# Editing a helical minibinder against an acidic cupin surface

A surface that mixes carboxylates with nonpolar side chains poses a chemical problem: a binder must cover the greasy parts without stripping water from charges it cannot compensate. The target here, an (S)-ureidoglycine aminohydrolase cupin domain-containing protein from Micrococcales, presented such a surface, with glutamates and an aspartate scattered around a tryptophan and a valine. Every structure below was computed, and every verdict on binding came from a prediction, not a measurement.

Target sequence: MSAGGESAADEAAAVTGAGGVTGMQPGSVVHARGASLSHEPVEGWQKVSGEPTTAAHELGAFAGTEFGLWEMSAGSMLDVEADEVFLVIGGTATVEFLEPELPSIDLEPGSIVRLGEGMRTRWTVTGAPLRKLYVVEGGE

Starting binder: QFKRFRRFKKKFLRILKLFLEDYKNGKLTREKFEEFIKALRDFIEAMRRELKKEKKKKKKKKKKKKKKKKKKKKKKKR

Predicted structure:
């Protein structure tokens, strides 16, 4: 029997466990490529070109980290990064490192990237959507 | 739900920290200052939207409780 939730997590319901538990529990599975994500326009300060949108969906926490899925549509945006590791699930993009200045990188499915806290970046998605699994420091 | 706002808050706090460090270290450029102001405006607007949502939710919750009270009174009169 499915619950017809009002506004809560309609698109994220594909990850739900019984009893309204949020976040992945041990033994659960999410099929990352097929998960539906809710996009919203990037913030005004982020927009560089096109009409990029992003989606973020927290999947859970473990070992002091939080992990989830993130996705960006075609276009270019600025960002300020968290301390993070991510794995590209799909799509292609270029990430420019503006501060500290580092060589840009090209992303494809299977790319594993390490980001440092406070890095200023510019993302340009050419093979949309770019989807990644991210792991960041947890809030507690 | 506050999850989207929590992410905006975390990102804004990170931007604020970088802004303060740039100022302290003499690295604050006009471009970085303007970027901070844009981000601050976006965060303030996000906060205003969340406050409006909270007020609407409280008003809706009060309406639901009032309706439940009326239904209970009608059943007891029978």
């Amino acid at each position: 029997m499915s619950a017809g939730g009002e506004s809560a997590a309609d698109e994220a319901a594909a990850v739900t466990g019984a009893g309204g538990v949020t976040g992945m529990q041990p033994g659960s599975v999410v099929h990352a490529r097929g998960a539906s994500l809710s996009h919203e326009p990037v913030e005004g300060w982020q927009k560089v070109s096109g009409e990029p949108t992003t989606a973020a969906h927290e999947l859970g926490a473990f070992a002091g980290t939080e992990f989830g899925l993130w996705e960006m549509s075609a276009g270019s945006m600025l960002d300020v990064e968290a301390d993070e590791v991510f794995l590209v699930i799909g799509g292609t993009a270029t990430v420019e490192f503006l501060e500290p200045e580092l060589p840009s990188i090209d992303l494809e499915p299977g790319s594993i990237v390490r980001l440092g806290e406070g890095m200023r970046t510019r993302w340009t998605v050419t093979g949309a959507p770019l989807r990644k699994l991210y792991v960041v420091e947890g809030g507690e | 739900q506050f999850k989207r706002f929590r992410r905006f808050k975390k990102k804004f706090l990170r931007i604020l920290k970088l802004f303060l460090e740039d100022y302290k270290n003499g690295k604050l450029t006009r471009e970085k200052f303007e970027e901070f102001i844009k981000a601050l405006r976006d965060f303030i607007e996000a906060m205003r939207r969340e406050l409006k949502k909270e007020k609407k939710k409280k008003k809706k919750k009060k309406k639901k409780k009032k309706k439940k009270k009326k239904k209970k009174k009608k059943k007891k009169k029978r």

The 78-residue binder met the target with its first two helices. Each mutant was built from, and compared with, the best design so far, called the working design.

## K3Q+L18S

In the binder's first helix, K3 grazed target T22 and L18 rested against target G118. Once K3Q+L18S was introduced, the predicted interaction weakened. No reliable pose emerged. Serine offers much less nonpolar surface than leucine, a plausible cost, although the edits were not separated.

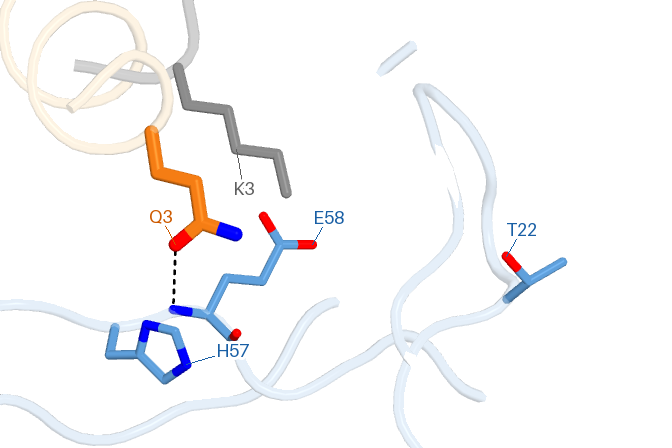
K3Q near target T22, H57 and E58, with the old side chain gray, the new one orange and target residues blue, as in all close-ups. In every panel, a dashed line is a polar contact in that particular model; the text goes by what most predictions agree on, which may be fewer bonds.

## K11M+I15T

Binder K11 lay against target W45 and formed a salt bridge with target D79, while binder I15 touched target W45 and V80. What happened to predicted binding with K11M+I15T was that it fell steeply. The mutant could not be placed with confidence. Losing a charge while putting a hydroxyl into a nonpolar contact may have been too much for this patch.

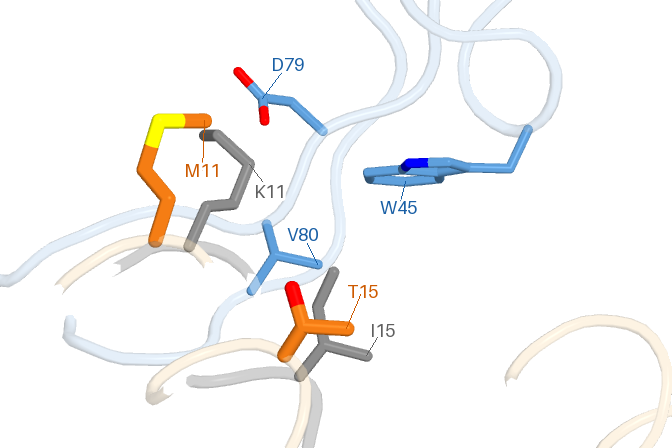
K11M+I15T beside target W45, D79 and V80.

## K11F+E35R

Like K11, the binder's E35 made a salt bridge, reaching from the second helix to target R120. Due to K11F+E35R, the modelled interaction was undermined. Its geometry was uncertain, but an arginine facing R120 would replace attraction with repulsion, and the bulky phenylalanine may also have fitted poorly.

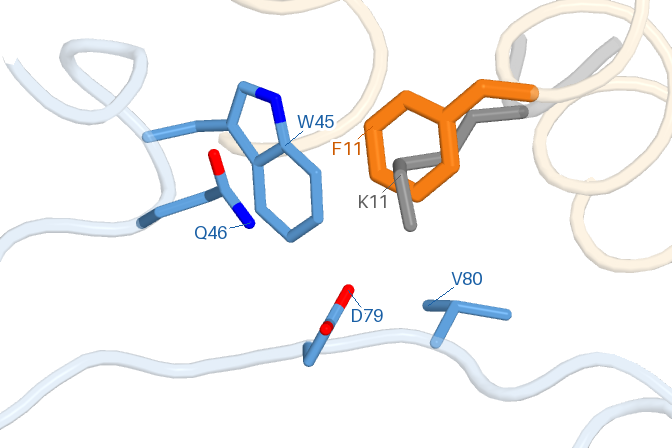
K11F among target W45, Q46, D79 and V80.

## R7L+K10Y+A39V

Binder R7 leaned on target A56, K10 paired with target E66, and A39, in the second helix, touched target W45. When R7L+K10Y+A39V was applied, predicted binding went down, with no dependable pose. Removing two positive charges beside an acidic surface could explain this, as could crowding of the tryptophan by valine.

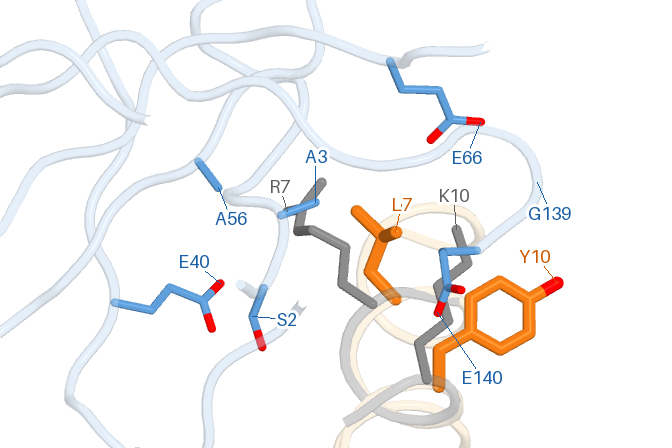
R7L+K10Y with target residues including E40, A56 and E66.

## Q1L+K10Y

The binder's terminal Q1 had no lasting target contact, whereas K10 had its bridge to target E66. Once Q1L+K10Y was introduced, the computed interaction weakened and the pose became uncertain. Suspicion fell on tyrosine, which was shared with the previous mutant and sat at the interface, though it was never tested alone.

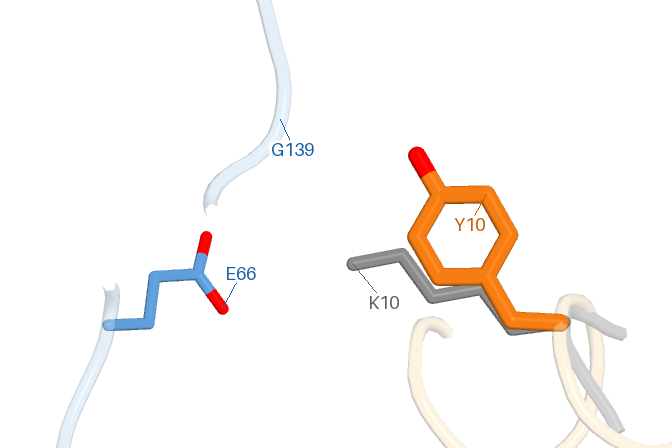
K10Y near target E66 and G139.

## F8R+K71S

Binder F8 pressed its ring against target E43, while K71, in the third helix, made no persistent contact. What happened to predicted binding with F8R+K71S was that it rose sharply, and this mutant became the working design.

The pose shifted, and R8 formed salt bridges with target E40 and E43 while still lying against E43. S71 stayed clear of the target. Arginine was the likelier cause, since it can both cover a glutamate and compensate its charge, but the edits were not tested apart.

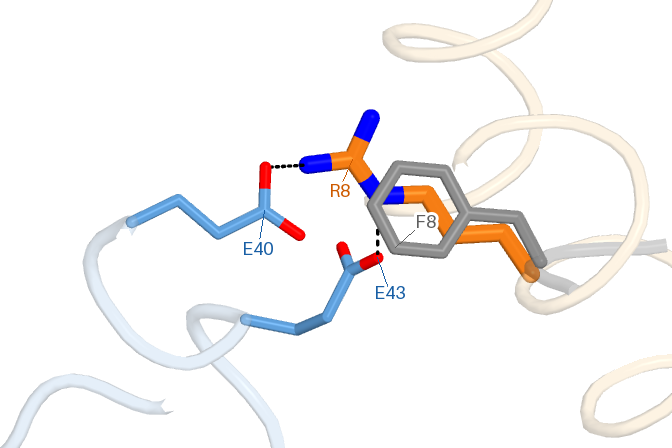
F8R beside target E40 and E43.

## K11A+L18A+K32R

In the new pose, binder K11 also hydrogen-bonded to the backbone of target V80, and L18 touched target V80 and G118. Binder K32, in the second helix, bridged to target E99 near the like-charged target R120. Due to K11A+L18A+K32R, the predicted interaction was severely undermined. No credible pose remained. The two alanines probably left gaps over V80, and the arginine's share was unknown.

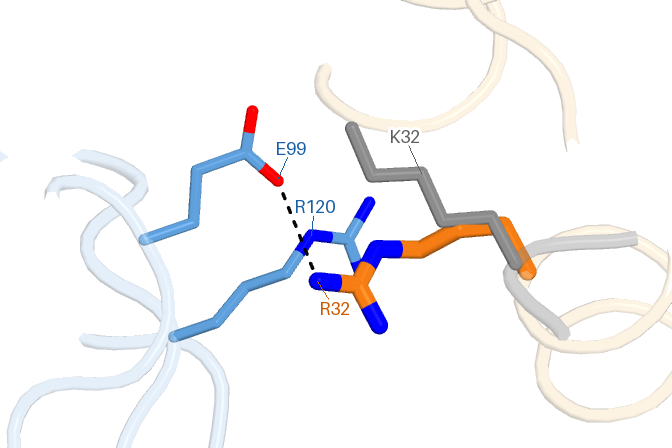
K32R near target E99 and R120.

## R4H+D22N

Both residues lay in the binder's first helix, R4 hydrogen-bonding to target S38 and pairing with target E40, and D22 sitting near the like charge of target E99. When R4H+D22N was applied, predicted binding went down.

In a shifted pose, H4 still touched E40 but made neither polar interaction, and N22 had no regular partner. A shorter, mostly neutral histidine apparently cost more than any relief of repulsion returned.

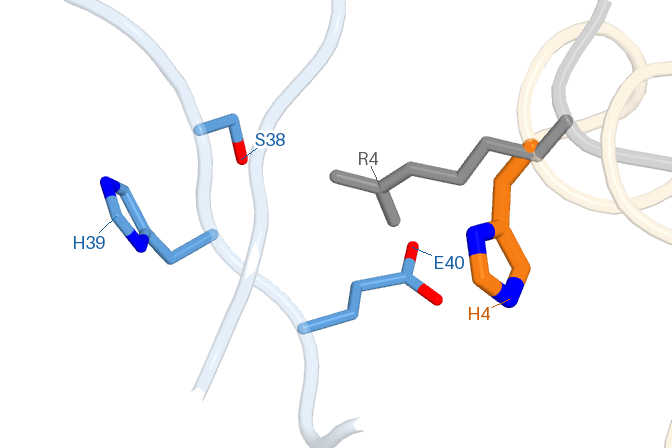
R4H beside target S38, H39 and E40.

## K10L+D42E

Binder K10 now only brushed target E66 and G139. Binder D42, in the second helix, touched target W45 and hydrogen-bonded to the backbone of target G44 and W45, despite nearby target E43. Once K10L+D42E was introduced, the predicted interaction persisted essentially unaltered, and the edits were not kept.

The pose moved and L10 made no stable contact. E42 retained the hydrogen bonds and also touched G44, where binder K38 gained packing and a backbone hydrogen bond. Lysine thus seemed dispensable at position 10 in this setting, although a small loss and gain could have cancelled.

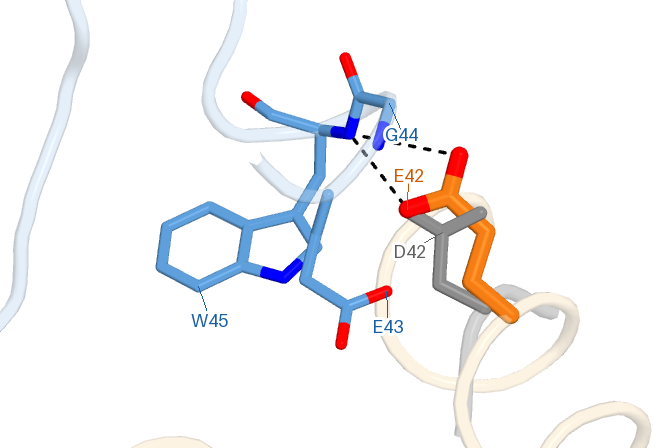
D42E beside target E43, G44 and W45.

## K11I+D22G+K32R

Binder K11 engaged target W45, D79 and V80, while D22 and K32 both lay near target E99. What happened to modelled binding with K11I+D22G+K32R was that it dropped heavily, leaving no trustworthy pose. Isoleucine could not reproduce lysine's polar contacts, glycine tends to loosen helices, and arginine might have sat badly beside target R120. Any of these could have contributed.

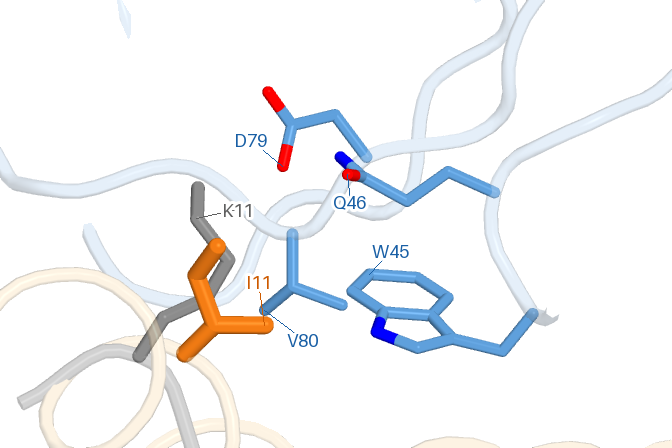
K11I, laid onto the earlier design's pose, among target W45, Q46, D79 and V80.

## I15A+K32R

Binder I15 covered target W45 and V80, and K32 paired with target E99. Due to I15A+K32R, the predicted interaction was badly undermined, and its geometry was unresolved. Alanine would leave much of the nonpolar patch uncovered, echoing I15T. However, all the mutants carrying K32R fared very poorly, so that edit could not be cleared.

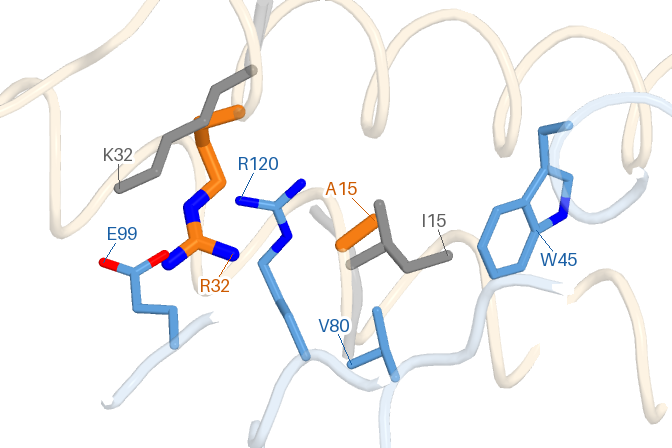
K32R+I15A, laid onto the earlier design's pose, with target W45, V80, E99 and R120.

## K10M+R14Q+D42N

Binder R14 stretched from the first helix across target V80, E81 and A82 to a salt bridge with target E117. K10 was marginal, and D42 held the backbone of target G44 and W45. When K10M+R14Q+D42N was applied, predicted binding went far down, without a convincing pose. Since position 10 had tolerated leucine, the likelier losses were arginine's reach and charge, or the strong hydrogen-bond acceptor at position 42.

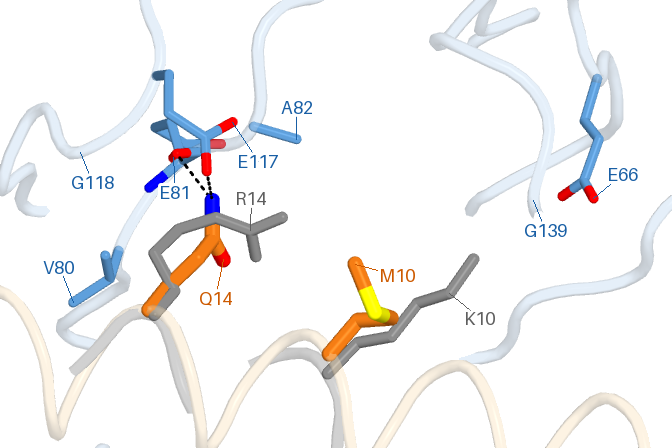
R14Q+K10M with target residues including E66, V80, A82 and E117.

## K11V+E35L

Binder K11 and E35 supplied the salt bridges to target D79 and R120, respectively. Once K11V+E35L was introduced, the computed interaction persisted at about the same strength, so the working design was retained.

The binder repositioned, with V11 against target W45 and L35 against target W45 and L78. Neither bridge was therefore indispensable in the model. New nonpolar packing may have offset their loss, which cautioned against blaming earlier declines on K11 alone.

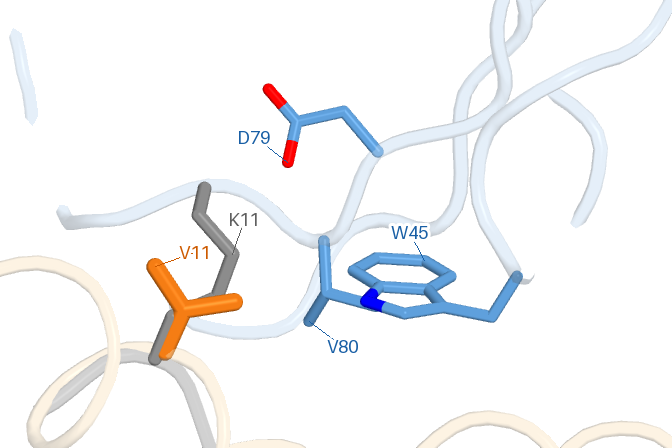
K11V beside target W45, D79 and V80.

## K11R+L18A+R48K

Binder K11 touched target W45, D79 and V80, L18 touched target V80 and G118, and R48, in the second helix, had no consistent partner. What happened to predicted binding with K11R+L18A+R48K was that it plunged. No pose was well supported, although every charge was preserved. The broader guanidinium may have fitted poorly, but shortening L18 was a recurring suspect, having accompanied a decline each time.

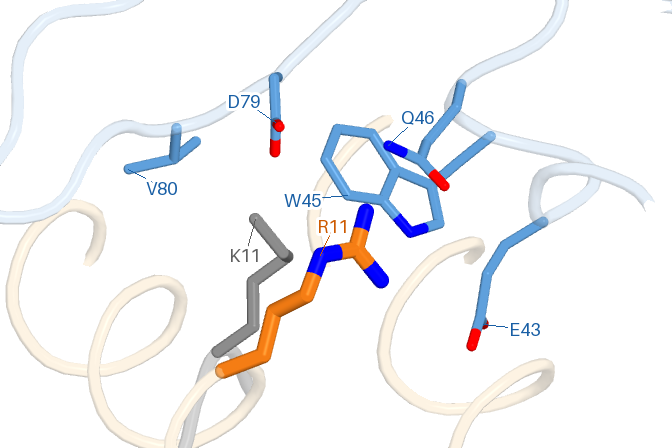
K11R among target E43, W45, Q46, D79 and V80.

## R7T+R14N+D42N

Binder R7 touched target A56 and hydrogen-bonded to its backbone, R14 bridged to target E117, and D42 held the backbone of target G44 and W45. Due to R7T+R14N+D42N, the modelled interaction was greatly undermined and could not be located reliably. The shorter replacements probably could not reach the arginines' partners. Because R14 edits always came with D42N, their effects remained entangled.

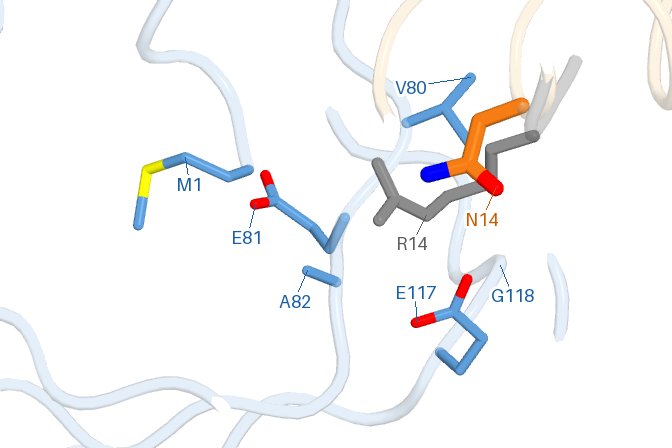
R14N with target residues including V80, E81, A82 and E117.

## E35I+D42E

In the binder's second helix, E35 paired with target R120, and D42 touched target W45 and bonded to the backbone there and at G44. When E35I+D42E was applied, predicted binding went up, and both edits entered the working design.

The pose shifted, bringing I35 lightly against target W45 and L78. E42 kept the backbone hydrogen bonds and now rested on G44, as did binder K38, while binder R8 lost its bridge to target E40. D42E had made little difference alongside K10L, so the gain may have come from the nonpolar residue at 35 or from the combination.

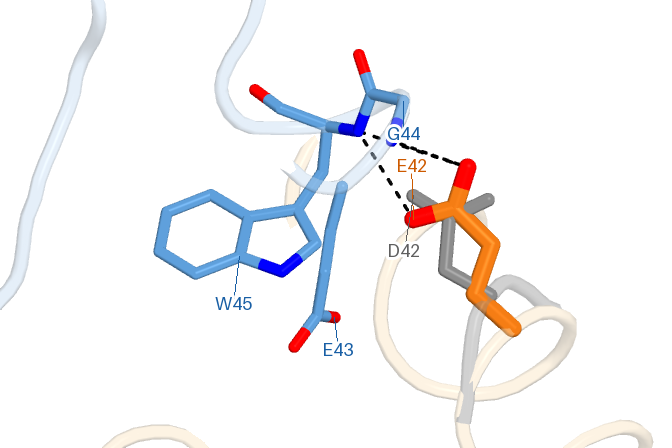
D42E with target E43, G44 and W45.

## R4E+K38R+A39V

Binder R4 paired with target E40, K38 lay across target G44 and W45, and A39 touched target W45. Once R4E+K38R+A39V was introduced, the predicted interaction weakened.

E4 now faced E40 with the same charge. R38 and V39 both touched W45, but R38 lacked the G44 contact, and a regained bridge from binder K10 to target E66 did not compensate. Charge reversal was the simplest explanation, consistent with R4H.

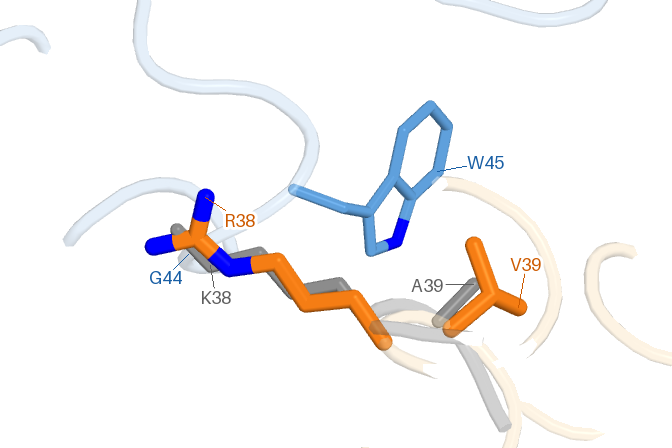
K38R+A39V beside target G44 and W45.

## I15M+K64P+K68L

Binder I15 sat on target W45 and V80, whereas K64, in a loop, and K68, in the third helix, had no steady partners. What happened to predicted binding with I15M+K64P+K68L was that it went up, and the mutant became the working design.

M15 touched the same two residues, P64 and L68 stayed off the target, and binder L18 lost contact with V80. These contacts did not explain the gain. Flexible methionine may have fitted better, or the distant edits may have acted through the binder's fold.

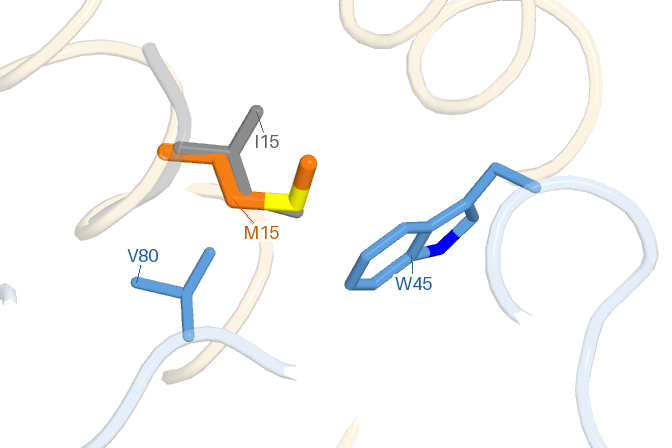
I15M against target W45 and V80.

## The resulting design

The best design carried F8R+I15M+E35I+D42E+K64P+K68L+K71S. Its interface was modelled with confidence, and its predicted binding was far better than that of the starting binder.

Final binder: QFKRFRRRKKKFLRMLKLFLEDYKNGKLTREKFEIFIKALREFIEAMRRELKKEKKKKKKKKKPKKKLKKSKKKKKKR

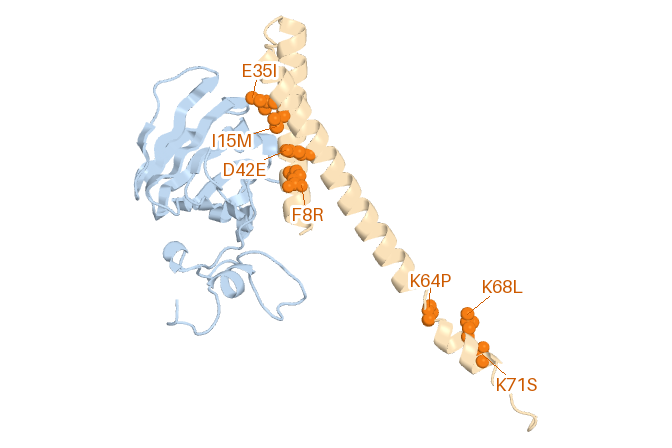
The final complex, with the target pale blue, the binder pale orange and side chains that differ from the start shown as orange spheres.

## What this target wants from a binder

The predictions favored nonpolar cover for target W45 and its neighbors, with methionine at binder position 15, leucine at 18, isoleucine at 35 and alanine at 39. Around this center they favored long, positive side chains: R4 near target S38 and E40, R7 on target A56, R8 against target E43, R14 reaching target E117, and K32 at target E99. Binder K11 suited target W45 and D79, although valine was tolerated alongside E35L. At position 42 they favored a carboxylate accepting hydrogen bonds from the backbone of target G44 and W45, with binder K38 packed alongside.

The edits to avoid, on the same predictions, were those that shrank positions 15 or 18, removed the arginines at 4, 7 or 14, neutralized position 42, or set like charges against target E40 or R120. K10Y, K32R and A39V also appeared only in poorer mutants. Because every mutant combined edits, each of these preferences remained an inference.